# Sequence changes in a minibinder against anti-sigma F factor

Target, anti-sigma F factor: MKNQMNLQFSALSQNESFARVTVASFITQLDPTMDELTEIKTVVSEAVTNAIIHGYESNSDGVVYISVTLHEDGVVELMIRDEGIGIDNVDEAKQPLYTTKPDLERSGMGFTIMENFMDEIRVESTVLEGTTLYLKKHLTNSKALCN

Starting binder: MSEEERREREEETRRKRALLIRVLREEYGDMPLAPNLLYNVFEPLVAGEPGYKFVVDASDYPDVPFPDPNFKISISQN

Every structure and outcome below is a computed prediction, and none has been tested at the bench.

## Trial 1: phenylalanine 42 to serine

Changing phenylalanine 42 to serine gives a variant predicted to underperform the starting design. Phe42, in the binder's second helix, rests against target Phe18 and Val21. Serine is probably too small and polar to cover that greasy patch, although the variant cannot be placed reliably on the target. The starting design remains the incumbent, the best so far.

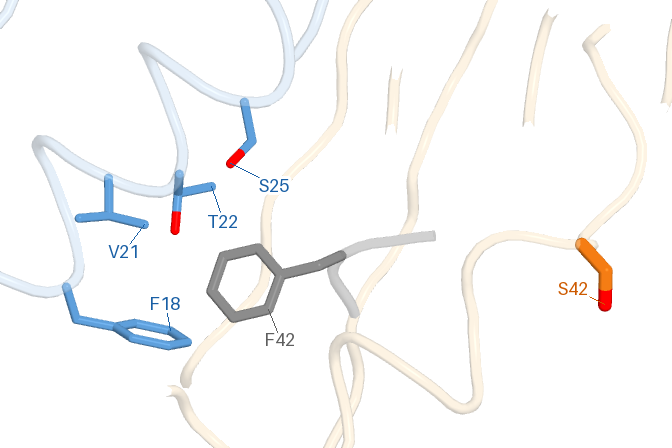
Phenylalanine 42 (gray) to serine (orange), overlaid on the earlier design's pose, with target Phe18, Val21, Thr22 and Ser25 in blue. In every panel, a dashed line is a polar contact in that particular model; the discussion ignores those that don't recur across predictions.

## Trial 2: serine 76 to threonine

Predicted affinity for serine 76 to threonine is improved, making this the incumbent. The position lies in the binder strand that pairs with a target strand, and both residues hydrogen-bond to target Gln4 backbone to backbone. Binder Leu37 loses contact with target Phe18, so the contacts don't explain the gain. Threonine's beta-branched side chain may help by favoring an extended backbone.

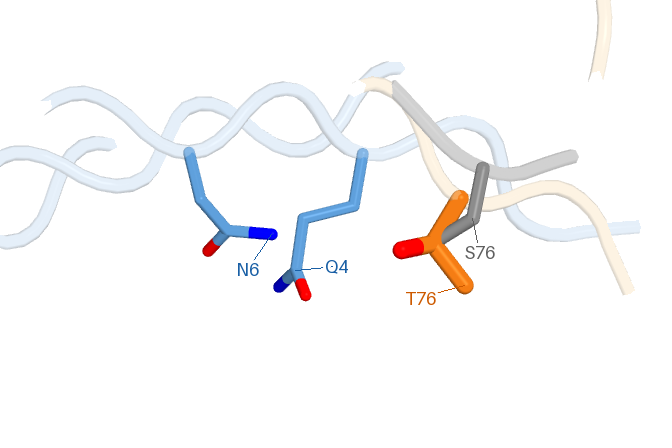
Serine 76 to threonine, beside target Gln4 and Asn6.

## Trial 3: lysine 16 to glutamine, lysine 72 to arginine

The model suggests that lysine 16 to glutamine with lysine 72 to arginine leaves affinity where it was. In the binder's first helix, Gln16 still touches target Gln29 and hydrogen-bonds to its backbone. In the strand, Arg72 keeps the pairing with target Gln8. Each replacement seems to do its predecessor's job, and neither is carried forward.

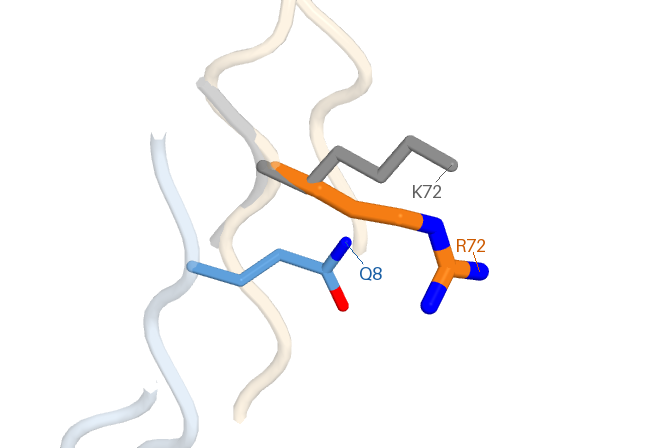
Lysine 72 to arginine, beside target Gln8.

## Trial 4: glutamate 12 to leucine

The glutamate 12 to leucine variant is predicted to bind more avidly than the incumbent, and replaces it. Glu12, in the first helix, has no steady partner, whereas Leu12 lies against target Asp31 and Ala144. Binder Lys16 also reaches Ala144 now, hydrogen-bonding to its backbone. The likely benefit is extra packing, along with the removal of a negative charge near an aspartate.

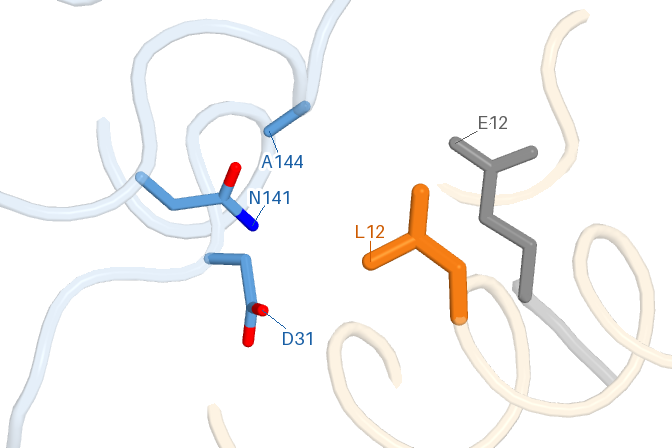
Glutamate 12 to leucine, with target Asp31, Asn141 and Ala144.

## Trial 5: lysine 16 to glutamate, leucine 24 to tyrosine

The computed verdict on lysine 16 to glutamate with leucine 24 to tyrosine is greatly reduced binding. Glu16 touches target Thr28 and Gln29 but loses lysine's hydrogen bonds to the target backbone at Gln29 and Ala144, as expected for a carboxylate that cannot donate them. Binder Leu24 only grazes target Val21 and Ser25, and tyrosine finds no stable contact. The lost bonds are a plausible cause, but either mutation could contribute, and both are dropped.

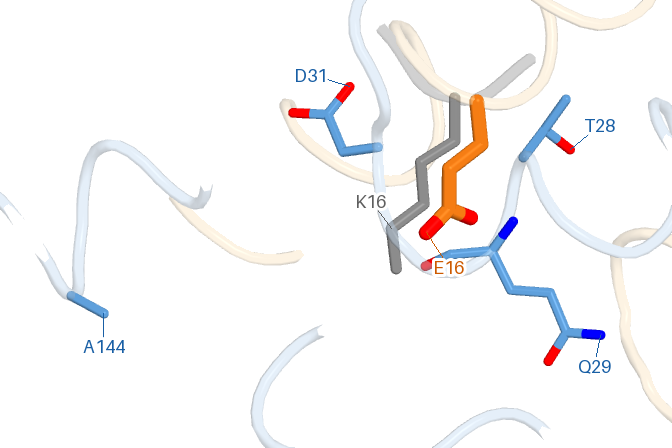
Lysine 16 to glutamate, with target Thr28, Gln29, Asp31 and Ala144.

## Trial 6: leucine 20 to valine

Modelled binding by the leucine 20 to valine variant trails that of the incumbent. Valine keeps leucine's contact with target Ser25 and adds Thr28, but binder Lys16 lets go of target Ala144. Valine is shorter and a poorer helix former, so it may alter how the first helix sits. Leucine stays.

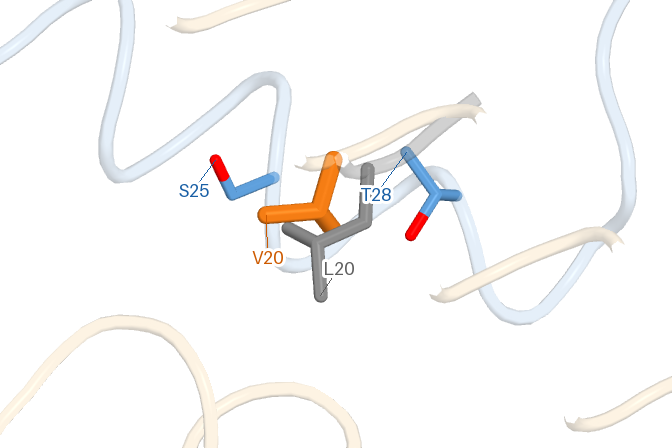
Leucine 20 to valine, facing target Ser25 and Thr28.

## Trial 7: leucine 38 to serine

Leucine 38 to serine is predicted to underperform the incumbent by a wide margin. Leu38, in the second helix, leans on target Phe18, and with serine there the model finds no trustworthy binding arrangement. A small hydroxyl-bearing side chain presumably cannot replace the nonpolar cover for that ring. The mutation is discarded.

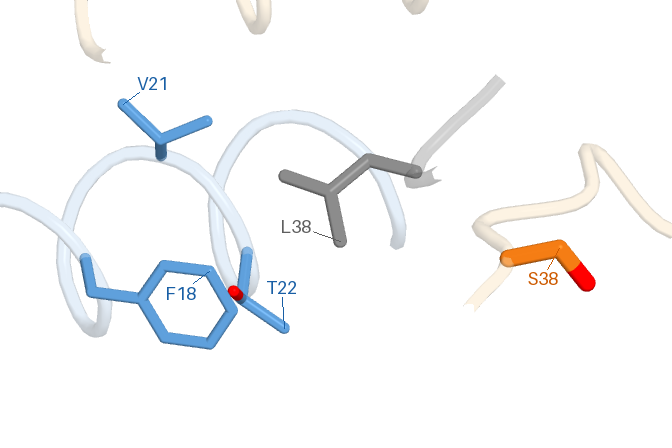
Leucine 38 to serine, with target Phe18, Val21 and Thr22.

## Trial 8: lysine 72 to glutamine

Predicted affinity for lysine 72 to glutamine is compromised, so lysine stays. Both residues touch target Gln8 and pair with its backbone, which leaves no local explanation. Farther off, binder Leu12 and Lys16 lose their hold on target Ala144, though it is unclear how a strand mutation would cause that.

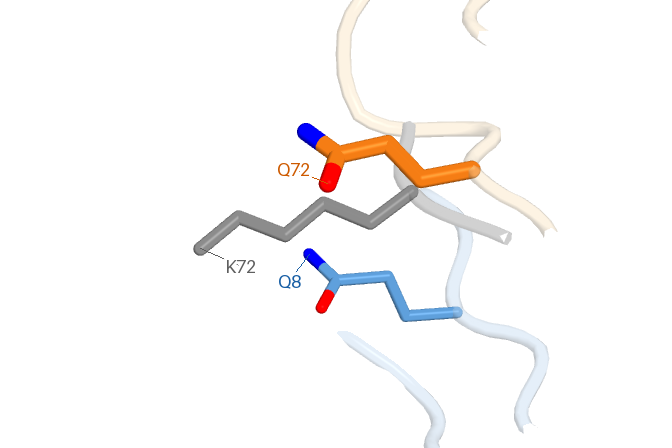
Lysine 72 to glutamine, beside target Gln8.

## Trial 9: isoleucine 73 to valine

The model suggests that isoleucine 73 to valine leaves affinity far lower than before. From the binder strand, Ile73 reaches target Met5 and Leu7. Valine, a carbon shorter, reaches only Met5, and binder Lys16 again loses target Ala144. Since valine suits strands well, the likelier problem is an underfilled hydrophobic site. The incumbent stands.

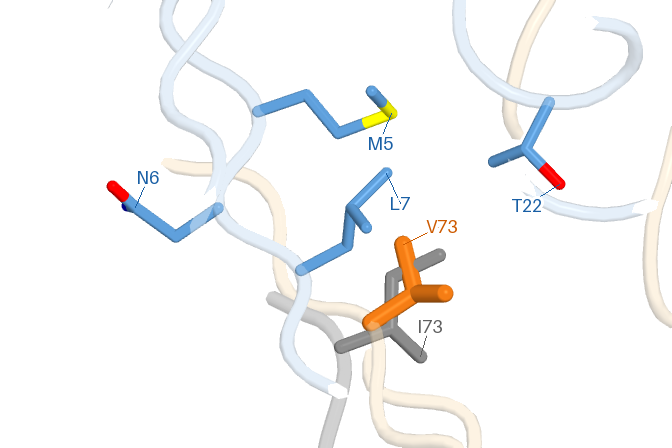
Isoleucine 73 to valine, with target Met5, Asn6, Leu7 and Thr22.

## Trial 10: arginine 22 to methionine, isoleucine 73 to histidine

With arginine 22 to methionine and isoleucine 73 to histidine, the binder is expected to bind much less avidly than the incumbent. Met22, in the first helix, preserves arginine's contact with target Met34. His73 keeps target Leu7 but loses Met5. A flat, polar ring at this nonpolar site is the natural suspect, though the mutations are not separated. Neither is kept.

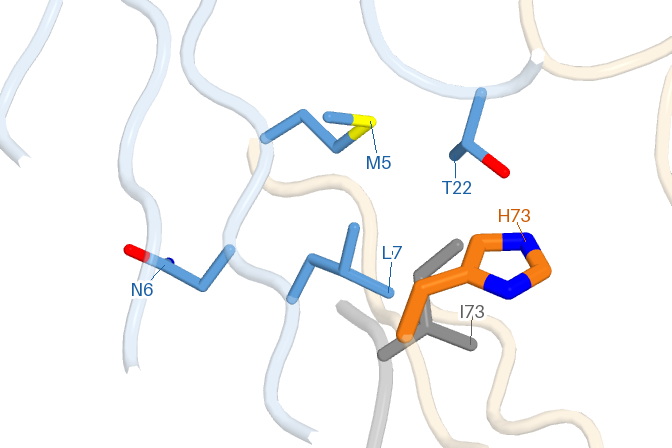
Isoleucine 73 to histidine, with target Met5, Asn6, Leu7 and Thr22.

## Trial 11: valine 23 to methionine, tyrosine 28 to isoleucine

The predicted verdict on valine 23 to methionine with tyrosine 28 to isoleucine is sharply reduced binding. Both sit in the first helix. Val23 meets target Ala24 and Leu37, while methionine keeps only Ala24. Tyr28 rests on target Val21, while isoleucine merely brushes target Phe18. Poorer fit at either position could be responsible, and both mutations are dropped.

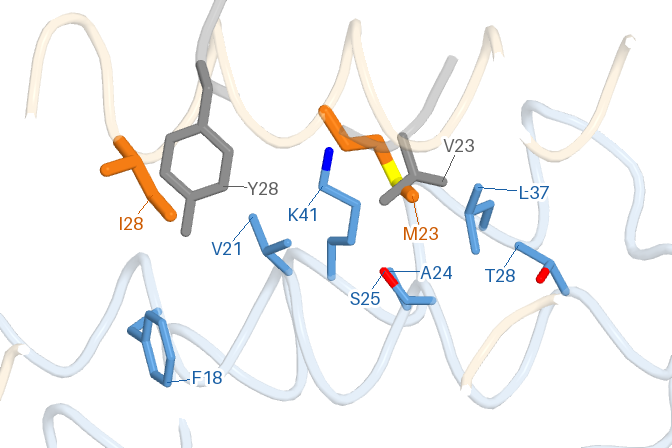
Valine 23 to methionine and tyrosine 28 to isoleucine, with target residues including Phe18, Val21, Ala24 and Leu37.

## Trial 12: lysine 72 to arginine

On its own, lysine 72 to arginine is predicted to match the incumbent. Contact and backbone pairing with target Gln8 persist, as in trial 3. Arginine's larger charged group gains no new partner, and lysine is retained.

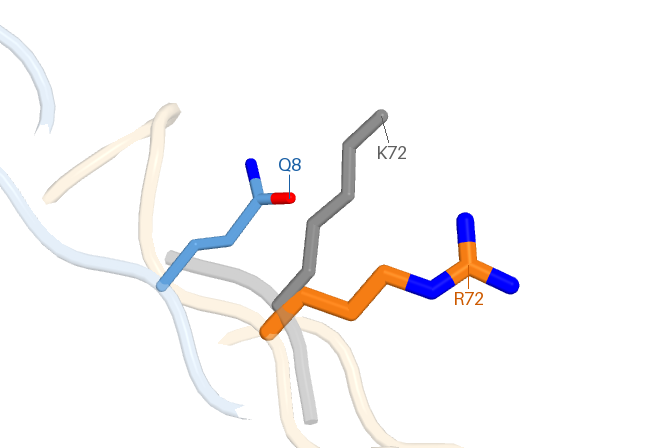
Lysine 72 to arginine, next to target Gln8.

## Trial 13: phenylalanine 71 to isoleucine, glutamine 77 to arginine

Computed affinity for phenylalanine 71 to isoleucine with glutamine 77 to arginine is greatly improved, and both enter the incumbent. Ile71, in the loop before the binder strand, keeps phenylalanine's contact with target Phe18. Nearby, binder Pro67 and Asp68 settle against target Phe18 and Asn15, respectively. In the strand, Arg77 still touches target Asn3 and adds a hydrogen bond to target Gln29. A better-seated loop and arginine's longer reach are both plausible, but neither mutation can take sole credit.

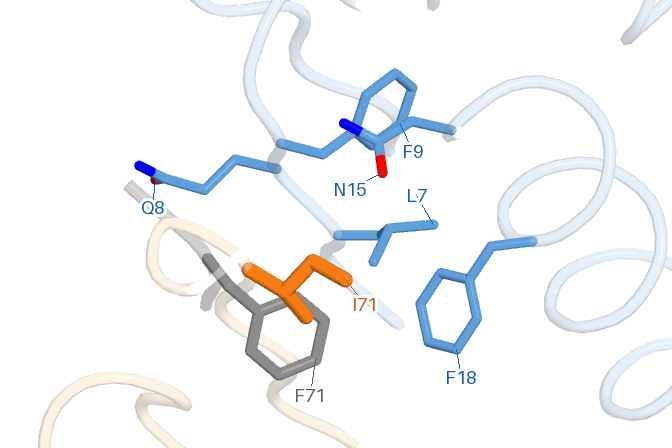
Phenylalanine 71 to isoleucine, with target Leu7, Gln8, Phe9, Asn15 and Phe18.

## Trial 14: arginine 15 to glutamate

The model suggests that arginine 15 to glutamate leaves affinity about where it was. Arg15, in the first helix, forms a salt bridge with target Asp31, and glutamate puts a like charge against that same residue. You might expect a penalty, but water may screen this pair enough that its charges matter little. Arginine stays.

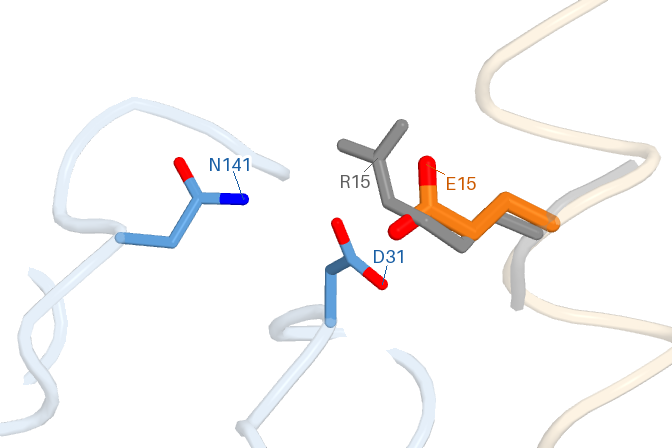
Arginine 15 to glutamate, near target Asp31 and Asn141.

## Trial 15: alanine 34 to leucine, isoleucine 73 to leucine

The variant with alanine 34 to leucine and isoleucine 73 to leucine is expected to bind more avidly than the incumbent, and takes its place. Ala34, in the second helix, makes no lasting contact, while leucine reaches target Phe18. Leu73 gives up the contact that isoleucine now has with that ring but holds both target Met5 and Leu7, unlike valine or histidine. The new packing from position 34 may supply the gain, though it is not tested alone.

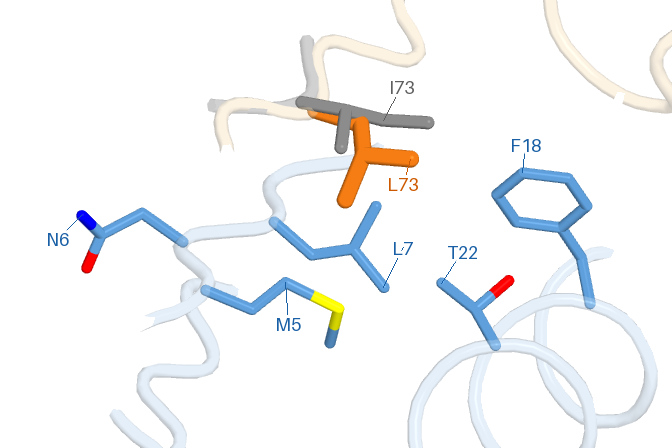
Isoleucine 73 to leucine, with target residues including Met5, Leu7 and Phe18.

## Trial 16: threonine 76 to isoleucine

Predicted binding by the threonine 76 to isoleucine variant resembles that of the incumbent. Both residues touch target Lys2 and pair with the backbone of target Gln4. The hydroxyl thus looks dispensable, which fits the idea that beta-branching is what threonine offers over serine. Threonine is retained.

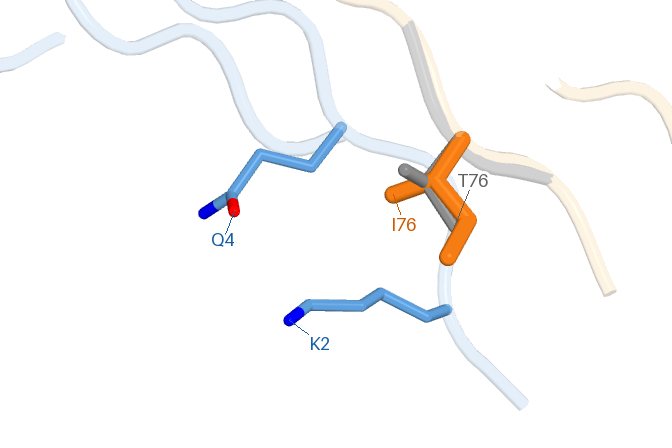
Threonine 76 to isoleucine, beside target Lys2 and Gln4.

## Trial 17: glutamate 27 to valine, phenylalanine 66 to tryptophan

Glutamate 27 to valine with phenylalanine 66 to tryptophan is predicted to underperform the incumbent. Glu27, in the first helix, touches target Ser17 and Val21 and forms a salt bridge with target Arg20. Valine keeps only Val21. In the binder loop, Trp66 meets target Phe18 as phenylalanine does. The lost salt bridge may be the cost, though tryptophan's bulk cannot be excluded. Both are dropped.

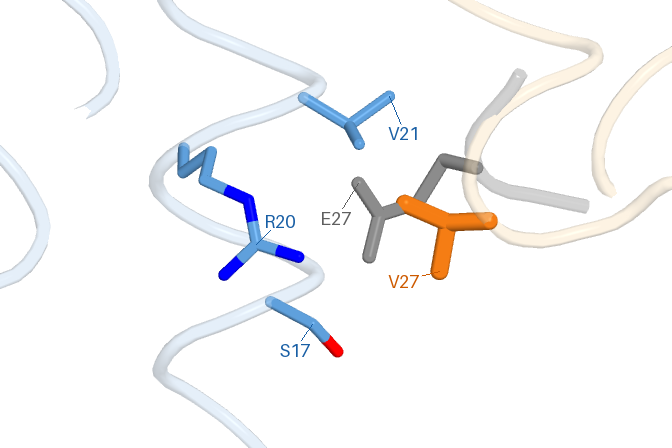
Glutamate 27 to valine, with target Ser17, Arg20 and Val21.

## Trial 18: lysine 72 to glutamate, threonine 76 to isoleucine

Modelled affinity for lysine 72 to glutamate with threonine 76 to isoleucine is essentially unaltered, and the incumbent stands. Glu72 keeps the contacts with target Gln8, and Ile76 those with target Lys2 and Gln4. Because charge reversal is tolerated here, a need for positive charge at binder position 72 is unlikely to explain the glutamine result in trial 8.

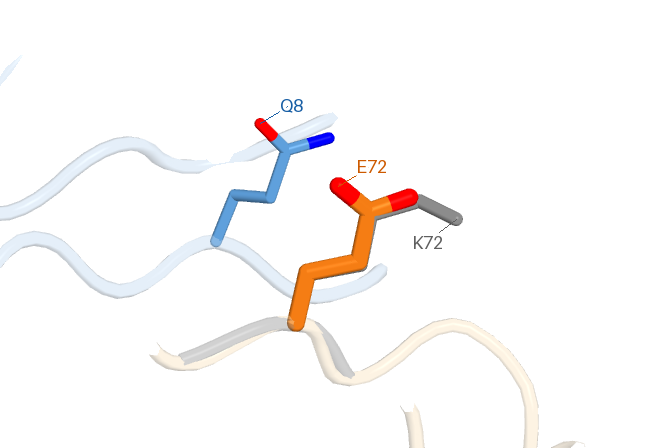
Lysine 72 to glutamate, beside target Gln8.

## Trial 19: glutamate 26 to asparagine, serine 74 to leucine

The computed verdict on glutamate 26 to asparagine with serine 74 to leucine is much weaker binding. Glu26, in the first helix, forms a salt bridge with target Lys41, whereas the shorter, neutral asparagine only skims target Met34 and Lys41. Leu74 keeps serine's backbone pairing with target Asn6. Elsewhere, binder Leu38 loses target Phe18 and binder Leu12 loses target Ala144, suggesting a wider shift that either mutation could cause. Neither is kept.

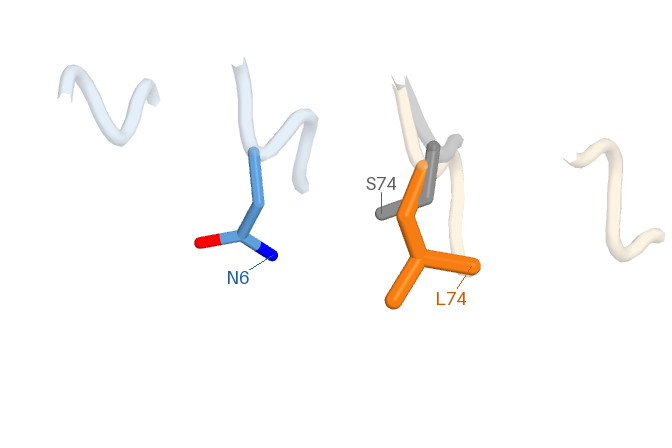
Serine 74 to leucine, beside target Asn6.

## The resulting design

The best design overall is the incumbent from trial 15: MSEEERREREELTRRKRALLIRVLREEYGDMPLLPNLLYNVFEPLVAGEPGYKFVVDASDYPDVPFPDPNIKLSITRN

It carries glutamate 12 to leucine, alanine 34 to leucine, phenylalanine 71 to isoleucine, isoleucine 73 to leucine, serine 76 to threonine and glutamine 77 to arginine. It is predicted to bind far better than the starting design, and its interface is modelled with confidence.

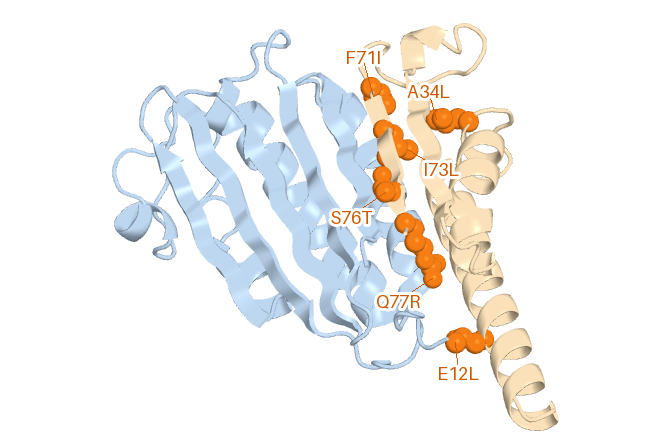
The final complex, with the target pale blue, the binder pale orange and side chains that differ from the start as orange spheres.

## What this target wants from a binder

The predictions favor generous hydrophobic cover for target Phe18, supplied here by binder Leu34, Leu38, Phe66, Pro67 and Ile71, with a large nonpolar residue nearby at position 42. They also favor a strand paired along target Lys2 to Gln8, carrying a beta-branched residue at binder position 76 and leucine or isoleucine at 73 to span target Met5 and Leu7. Binder Arg77 is favored in combination with Ile71.

On the binder's first helix, the preferred pattern is leucine at 12 and 20 and a hydrogen-bond donor at 16. Paired mutations also argue, less directly, for keeping binder Val23 and Tyr28, along with the glutamates at 26 and 27 that face target Lys41 and Arg20. Charge at binder positions 15 and 72 appears to matter little, although glutamine at 72 is disfavored.

By these predictions, the things to avoid in the binder are serine at 38 or 42, a shorter or polar side chain at 73, valine at 20 and, probably, an acidic residue at 16.